# Designing a minibinder against flavohemoprotein

The target is flavohemoprotein, with this sequence: MNIALLKESFNMIAPRKEEFAHSFYERLFSYYPQTKHLFAQTDMRRQESSLMATLAVVVAGVERGDSLVPTLNTLGKRHSHYGAAPEHYPLVGGVLLETFHEYLGSQFTPAMQDAWSNAFELISNQMIEGTQKLN

The starting binder: SLVMKAGRYLALFDIHLKKAKTPAEARRAFEEALGYIRAILAKIRDPRDRRRVRRILRRARRMLEEWLRR

The two are predicted to dock like this:
């Protein structure tokens, strides 16, 4: 996982993080309406903040070499009560990458895209584990 | 998993096709997705997972073909 690319691209969106998170969920529901039911009982302002906190945790944890598993499981448990299905996570990942493209334009390089794709694999696996433990 | 990673690039390709206005844009999006998904396929050892990613590649090609017919 390329720490420098994650940090660089995250720092570029950080001044507009609330707008970025809002736009991500707007795009997700617009492109993939079937994902809406995962968030039917969700406070979306809180969910948007949770997304940005999760991305920040991943960047910080990768930078320090820390185990992210306990932190991501706790975060996933708090925000993934809604029975997220594994088939939805690739769609979520695609929309996340597209939102980076929209906000960073040409500054979002293919290398940055690959770095976030790998980071999202870690995030989604841990959030799925957190959701399954609630059942 | 590498299969889920390939699925993410298929979803990104789908979004880029939804936005494409010209055949050149659609083909460019396809070539980018193809590059990422083939690199993933090269890393997979499990024959079942390789078949799943090959199906994703075939789906990407069909999506381009369908877009071009419009």
């Amino acid at each position: 996982m390329n720490i420098a690319l994650l940090k660089e691209s995250f720092n570029m969106i950080a001044p507009r993080k609330e707008e970025f998170a809002h736009s991500f969920y707007e795009r997700l529901f617009s492109y993939y309406p079937q994902t809406k039911h995962l968030f039917a009982q969700t406070d979306m302002r809180r969910q948007e903040s949770s997304l940005m906190a999760t991305l920040a945790v991943v960047v910080a944890g990768v930078e320090r070499g820390d185990s992210l598993v306990p932190t991501l499981n706790t975060l996933g448990k708090r925000h993934s009560h809604y029975g997220a299905a594994p088939e939805h996570y690739p769609l979520v990942g695609g929309v996340l990458l597209e939102t980076f493209h929209e906000y960073l334009g040409s500054q979002f390089t293919p290398a940055m895209q690959d770095a976030w794709s790998n980071a999202f694999e870690l995030i989604s696996n841990q959030m799925i584990e957190g959701t399954q433990k609630l059942n | 998993s590498l299969v889920m990673k390939a699925g993410r690039y298929l979803a990104l390709f789908d979004i880029h096709l939804k936005k494409a206005k010209t055949p050149a844009e659609a083909r460019r999006a396809f070539e980018e997705a193809l590059g990422y998904i083939r690199a993933i396929l090269a890393k997979i050892r499990d024959p079942r997972d390789r078949r799943r990613v090959r199906r994703i590649l075939r789906r990407a090609r069909r999506m381009l073909e369908e877009w071009l017919r419009r």

All structures and outcomes described here are computed predictions, not measurements, and real binding may differ.

## The binder's first helix

What happens when the binder takes the substitution Lys19 to Leu? Lys19, on the first helix, forms salt bridges with the target's Glu98 and Glu102.

The variant ranks lower than the starting design and cannot be placed reliably on the target. Leucine has no charge to offer these glutamates, so the loss of the salt bridges is the likely cause.

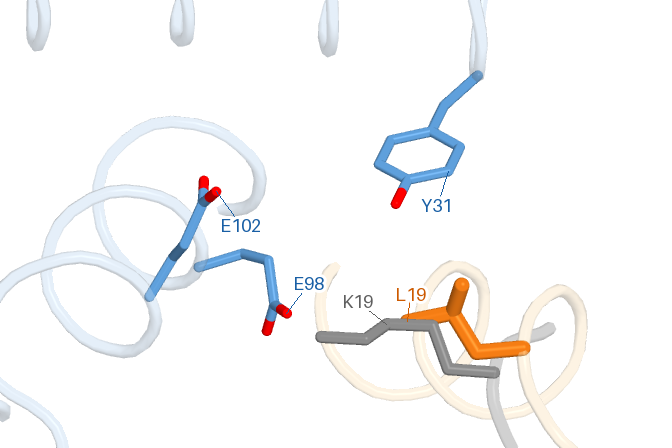
Binder Lys19 to Leu, with the old side chain in gray, the new one in orange, and target Tyr31, Glu98 and Glu102 in blue. Each close-up shows one of several predicted models, with close polar atoms joined by dashes; a bond that most other predictions lack is treated as absent in the text.

How does the binder fare with Lys5 to Ile, Leu12 to Ile and Ile15 to Val together? Lys5 makes a salt bridge with target Asp114 and a hydrogen bond to Asn118. Leu12 rests against target Leu97 and Glu98, and Ile15 sits among target Tyr31, Tyr32, Val95 and Glu98.

Predicted affinity is lower, and the binding arrangement becomes uncertain. Lost charge, altered packing or the modest helix propensity of beta-branched residues could each contribute.

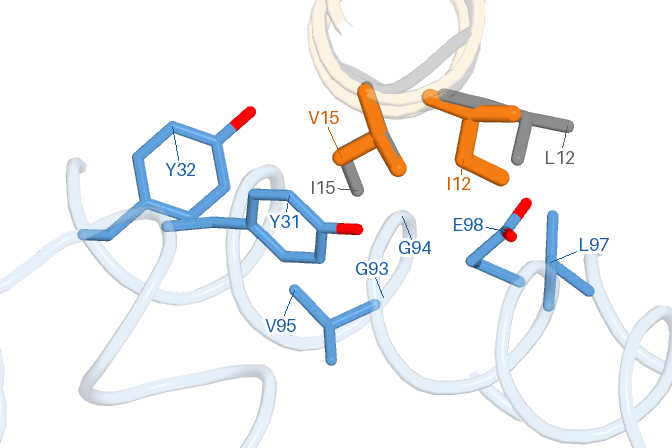
Binder Leu12 to Ile and Ile15 to Val, overlaid on the earlier pose, near target Tyr31, Tyr32, Val95, Leu97 and Glu98.

What about Lys5 to His, Leu12 to Met and Tyr36 to Arg? Binder Lys5 engages target Asp114 and Asn118, and binder Leu12 meets target Leu97 and Glu98. Tyr36, on the binder's second helix, lies against target Gln113 and hydrogen bonds to it.

This combination is predicted to be damaging, and no dependable contacts emerge. Histidine is shorter than lysine and mostly neutral, so it may fail to pair with Asp114, but the trial does not separate the substitutions.

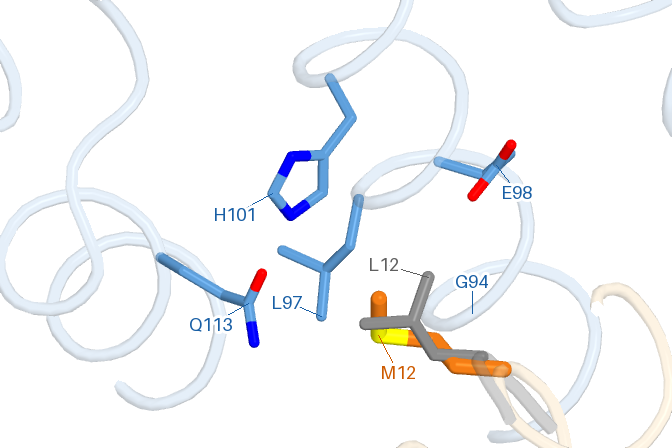
Binder Leu12 to Met beside target Gly94, Leu97, Glu98 and His101.

What follows from Tyr9 to Leu, Asp14 to Glu and His16 to Leu in the binder? Tyr9 lies against target Gln113 and Ser117 and hydrogen bonds to the serine. Asp14 hydrogen bonds to target Tyr32, and His16 to target Glu98.

The modelled interface deteriorates, leaving the binder's position in doubt. Leucine side chains cannot hydrogen bond, and glutamate carries its carboxylate farther out than aspartate, so any of these polar contacts might be the important loss.

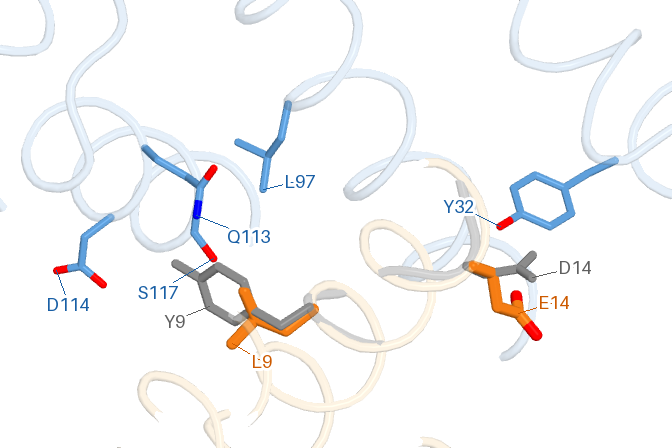
Binder Tyr9 to Leu and Asp14 to Glu, overlaid on the earlier pose, with target Tyr32, Gln113 and Ser117.

How do Lys5 to Tyr, Ile15 to Ser and Lys18 to Leu affect the binder? Lys5 reaches target Asp114 and Asn118, Ile15 fits among target Tyr31, Tyr32, Val95 and Glu98, and Lys18 leans on target Tyr31.

Together they are predicted to diminish binding, and the complex has no clear geometry. A small polar serine probably covers the aromatic patch poorly, though removing positive charges may matter as well.

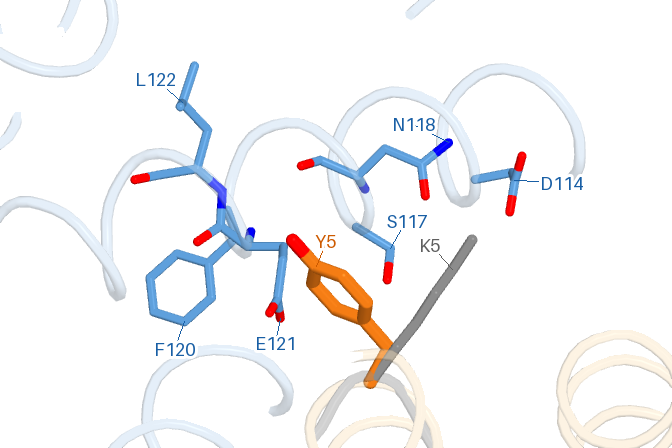
Binder Lys5 to Tyr, overlaid on the earlier pose, near target Asp114, Ser117, Asn118 and Glu121.

## Around target Tyr31, and the binder's second helix

What does Lys18 to Tyr do alone? In the starting design, still the best design so far, binder Lys18 lies against the ring of target Tyr31.

The design ranks lower, without a trustworthy placement. A flexible, positively charged chain may suit this aromatic neighbor better than a rigid second ring does.

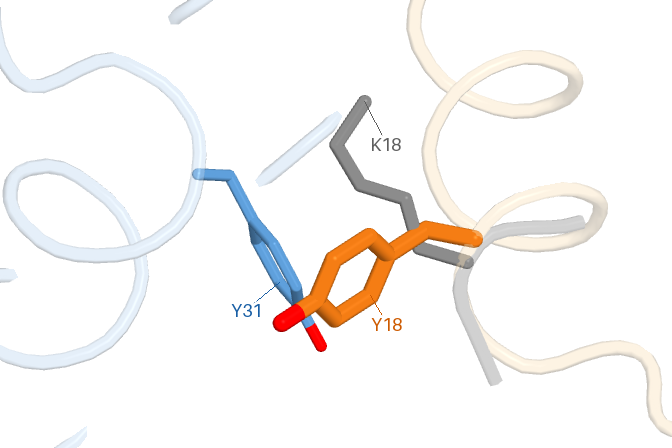
Binder Lys18 to Tyr next to target Tyr31.

What is the effect of Arg28 to Lys? Arg28 sits on the binder's second helix and has no lasting contact with the target.

The substitution is predicted to be tolerated, ranking about the same, and is not kept. Lysine makes no consistent contact either, and preserving the charge away from the interface probably disturbs little.

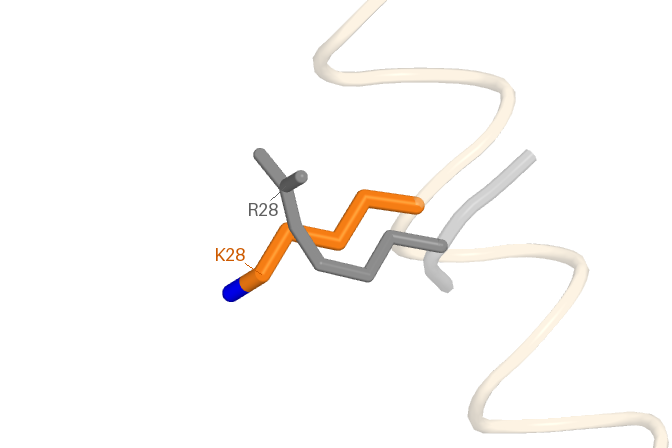
Binder Arg28 to Lys, with no target residue near enough to be drawn.

How does the binder respond to Lys19 to Tyr? This again replaces the lysine that pairs with target Glu98 and Glu102.

Predicted affinity is lower, and the binder finds no well-defined position. Tyrosine can donate a hydrogen bond but, like leucine, is uncharged. Both results suggest that this acidic spot favors a positive partner.

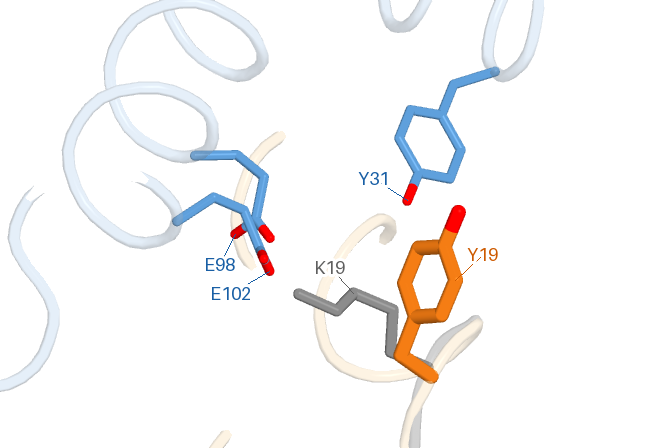
Binder Lys19 to Tyr, overlaid on the earlier pose, with target Tyr31, Glu98 and Glu102.

What comes of Ile15 to Thr? Binder Ile15 nestles against target Tyr31, Tyr32, Val95 and Glu98.

The substitution is predicted to be damaging, and the new contacts cannot be read with confidence. Threonine keeps the branched shape but is smaller and carries a hydroxyl, which suggests that this patch needs hydrophobic bulk.

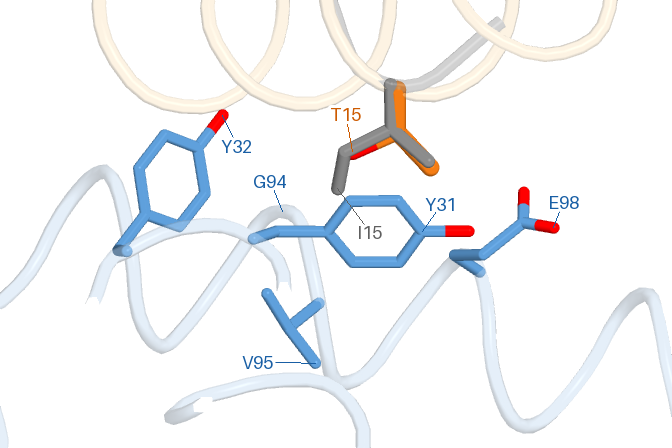
Binder Ile15 to Thr, overlaid on the earlier pose, among target Tyr31, Tyr32, Val95 and Glu98.

Where does Tyr36 to Met leave the design? Binder Tyr36 both rests on target Gln113 and hydrogen bonds to it.

Predicted affinity is about unchanged, and the starting design remains the best design so far. Methionine only grazes Gln113, so the tyrosine's hydrogen bond and packing appear to contribute little.

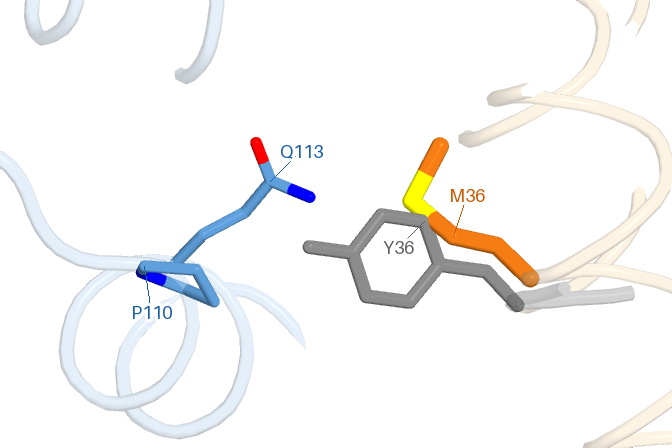
Binder Tyr36 to Met near target Pro110 and Gln113.

What happens with Ser1 to Asp, Lys18 to Arg and Ile44 to Leu? The backbone of binder Ser1 hydrogen bonds to target Glu121, and Lys18 touches target Tyr31. Ile44, in a binder loop, has no regular partner on the target.

The modelled interface improves, and this becomes the best design so far, with all three substitutions carried forward. Asp1 retains the backbone bond, and Leu44 still lacks a steady contact. Arg18 lies against Tyr31 and adds a hydrogen bond to its backbone. That bond is a plausible source of the gain, although this trial does not isolate it.

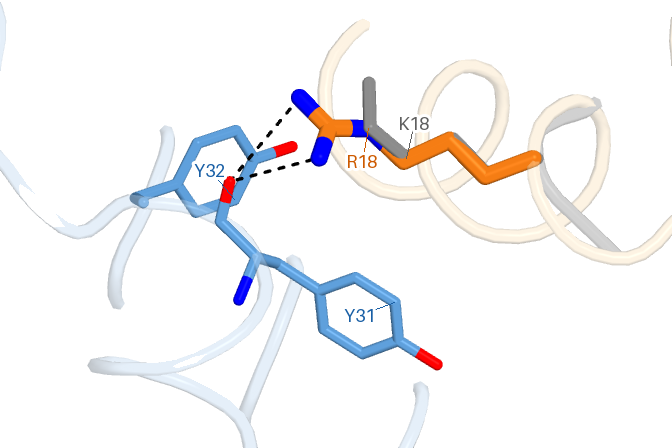
Binder Lys18 to Arg beside target Tyr31 and Tyr32.

## Along the first helix, from target Gly93 to Tyr31

How does this design fare with Arg8 to Asn, Tyr9 to Asn and Leu12 to Pro? Binder Arg8 lies across target Pro90, Gly93 and Phe120, hydrogen bonds to the side chain and backbone of Ser117, and forms a salt bridge with Glu121. Here binder Tyr9 touches target Leu97 and Gln113, and binder Leu12 touches target Leu97, Glu98 and His101.

The variant ranks far lower, with no reliable docking arrangement. Proline lacks the backbone hydrogen that a helix needs and may distort the main binding helix. The asparagines could also give up useful packing.

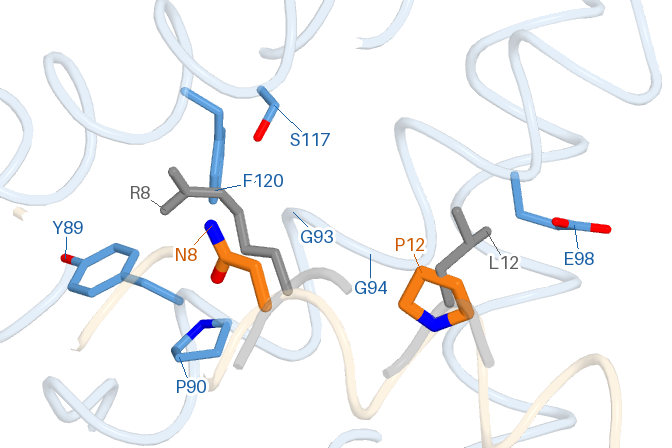
Binder Arg8 to Asn and Leu12 to Pro near target Pro90, Gly93, Glu98, Ser117 and Phe120.

What does Arg8 to Thr do by itself? It replaces the same binder arginine, which covers target Pro90, Gly93 and Phe120 and bonds with Ser117 and Glu121.

The substitution is predicted to be advantageous and joins the best design so far. Thr8 rests only on target Gly93, but contacts appear elsewhere: the backbone of binder Leu2 hydrogen bonds to target Glu121, and binder Met4 meets target Tyr89 and Ser124. The smaller side chain may let the start of the helix settle against the target. A residue with many contacts is not necessarily the best fit for the whole interface.

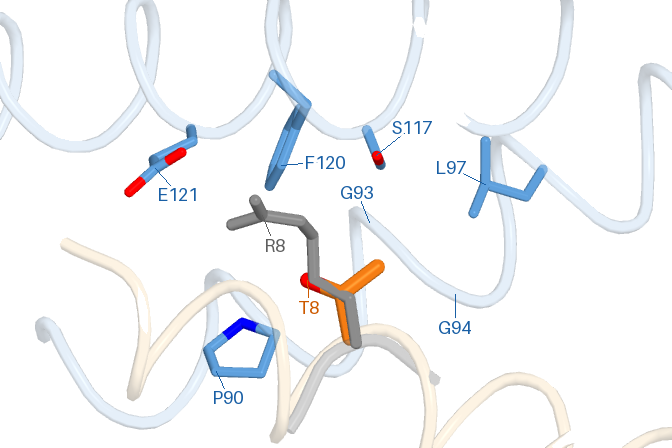
Binder Arg8 to Thr with target Pro90, Gly93, Ser117, Phe120 and Glu121.

What about Arg18 to Gln? Binder Arg18 lies along target Tyr31 and hydrogen bonds to its backbone.

Predicted affinity is lower, so arginine stays. Glutamine still touches Tyr31 but loses the backbone bond, suggesting that arginine's reach, and perhaps its charge, is useful here.

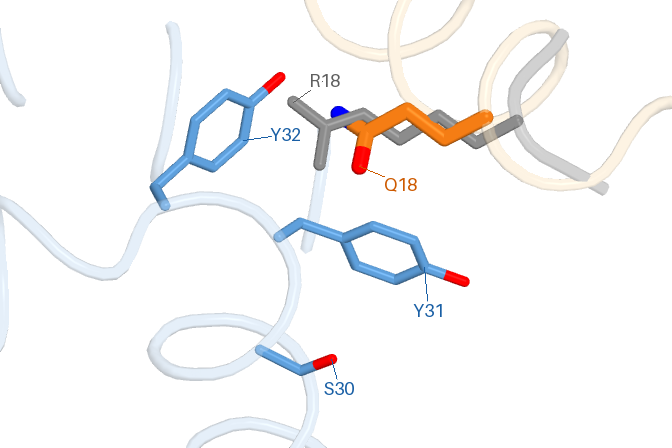
Binder Arg18 to Gln near target Ser30, Tyr31 and Tyr32.

## The binder's amino end and the target helix bearing Asp114

What results from Lys5 to Arg, Leu12 to Asn and Arg18 to Leu? Binder Lys5 now touches target Ser117 as well as bonding with Asp114 and Asn118. Binder Leu12 meets target Leu97 and Glu98, and Arg18 holds target Tyr31.

The modelled interface deteriorates sharply, and the binder's placement becomes unclear. Arg5 preserves the charge, but Asn12 brings a polar group to a site beside hydrophobic Leu97, and Leu18 cannot reproduce arginine's hydrogen bond. The latter changes are plausible causes, though none is tested alone.

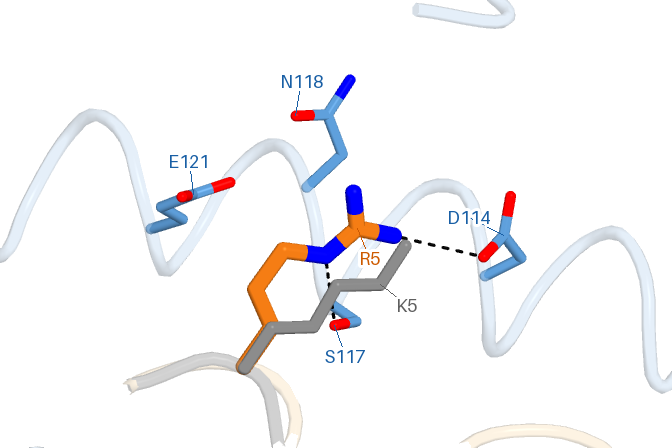
Binder Lys5 to Arg beside target Asp114, Ser117, Asn118 and Glu121.

How does Lys5 to Leu fare on its own? The binder's lysine has a salt bridge to target Asp114, a hydrogen bond to Asn118 and close contact with Ser117.

This substitution is predicted to diminish binding and is not kept. Leucine retains only the contact with Ser117, so the lysine's charged tip probably matters.

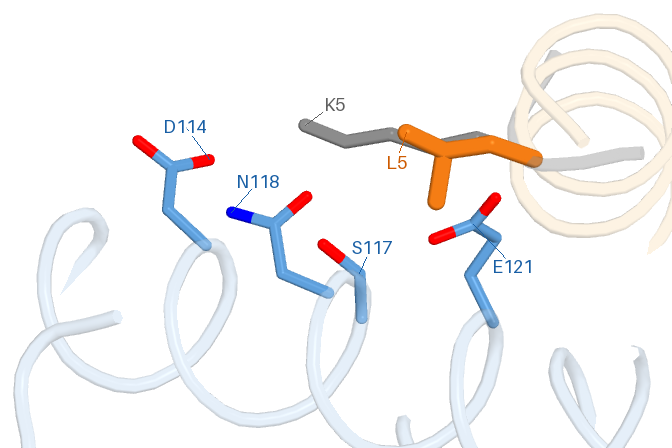
Binder Lys5 to Leu with target Asp114, Ser117 and Asn118.

What do Met4 to Trp, Lys5 to Tyr and Gly7 to Leu do together? Binder Met4 lies against target Tyr89, Pro90, Ser124 and Ile128. Lys5 engages target Asp114, Ser117 and Asn118, while binder Gly7 just brushes Pro90.

Predicted affinity is much lower. Trp4 keeps only Tyr89 and Pro90, and Leu7 rests on Pro90. Tyr5 touches target Ser117, Asn118 and Glu121 and hydrogen bonds to Asn118, but the salt bridge is gone. Binder Leu2 also loses its bond to Glu121, and binder Tyr9 its packing against Ser117. The added bulk may shift the helix out of its close fit.

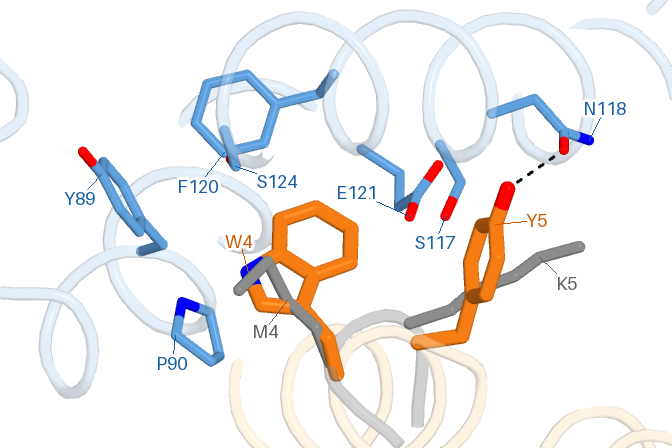
Binder Met4 to Trp and Lys5 to Tyr near target Tyr89, Pro90, Ser117, Asn118 and Glu121.

What is the effect of Asp1 to Ser, which restores the binder's original first residue? Asp1 hydrogen bonds through its backbone to target Glu121.

The design ranks higher, and the substitution is kept. Ser1 makes backbone hydrogen bonds to both target Glu121 and Asn125, although binder Met4 loses contact with target Ser124. Removing a negative charge near Glu121 may ease repulsion. Asp1 may therefore have been only a passenger when it arrived with other substitutions.

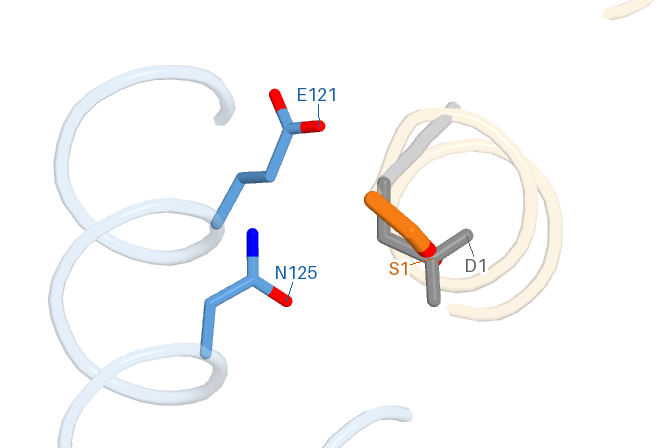
Binder Asp1 to Ser beside target Glu121 and Asn125.

## The whole interface

The best design overall carries Arg8 to Thr, Lys18 to Arg and Ile44 to Leu. It ranks far higher than the starting design, and its interface is predicted with confidence.

Its sequence: SLVMKAGTYLALFDIHLRKAKTPAEARRAFEEALGYIRAILAKLRDPRDRRRVRRILRRARRMLEEWLRR

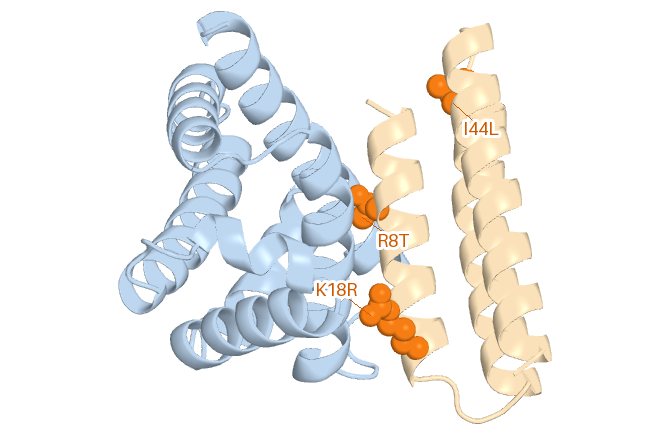
The final complex, with the target in pale blue, the binder in pale orange and the side chains that differ from the start as orange spheres.

The predictions favor a binder whose first helix carries the interface, with a hydrophobic middle flanked by positive charges. Single substitutions support Lys5 facing target Asp114, Lys19 facing target Glu98 and Glu102, Arg18 reaching the backbone of target Tyr31, and nonpolar Ile15 against target Tyr31, Tyr32 and Val95. They also favor compact threonine over arginine at position 8, opposite target Gly93, and neutral serine over aspartate at position 1.

Binder Met4 and Leu12 supply hydrophobic packing, while Tyr9, Asp14 and His16 supply hydrogen bonds. These seem worth keeping, although they are changed only in combinations. On the second helix, positions 28 and 36 tolerate lysine and methionine respectively.

The predictions disfavor uncharged replacements at binder positions 5, 18 and 19 and a small polar residue at 15. With less certainty about the individual causes, they also argue against proline or asparagine at 12 and against crowding positions 4, 5 and 7 with large side chains.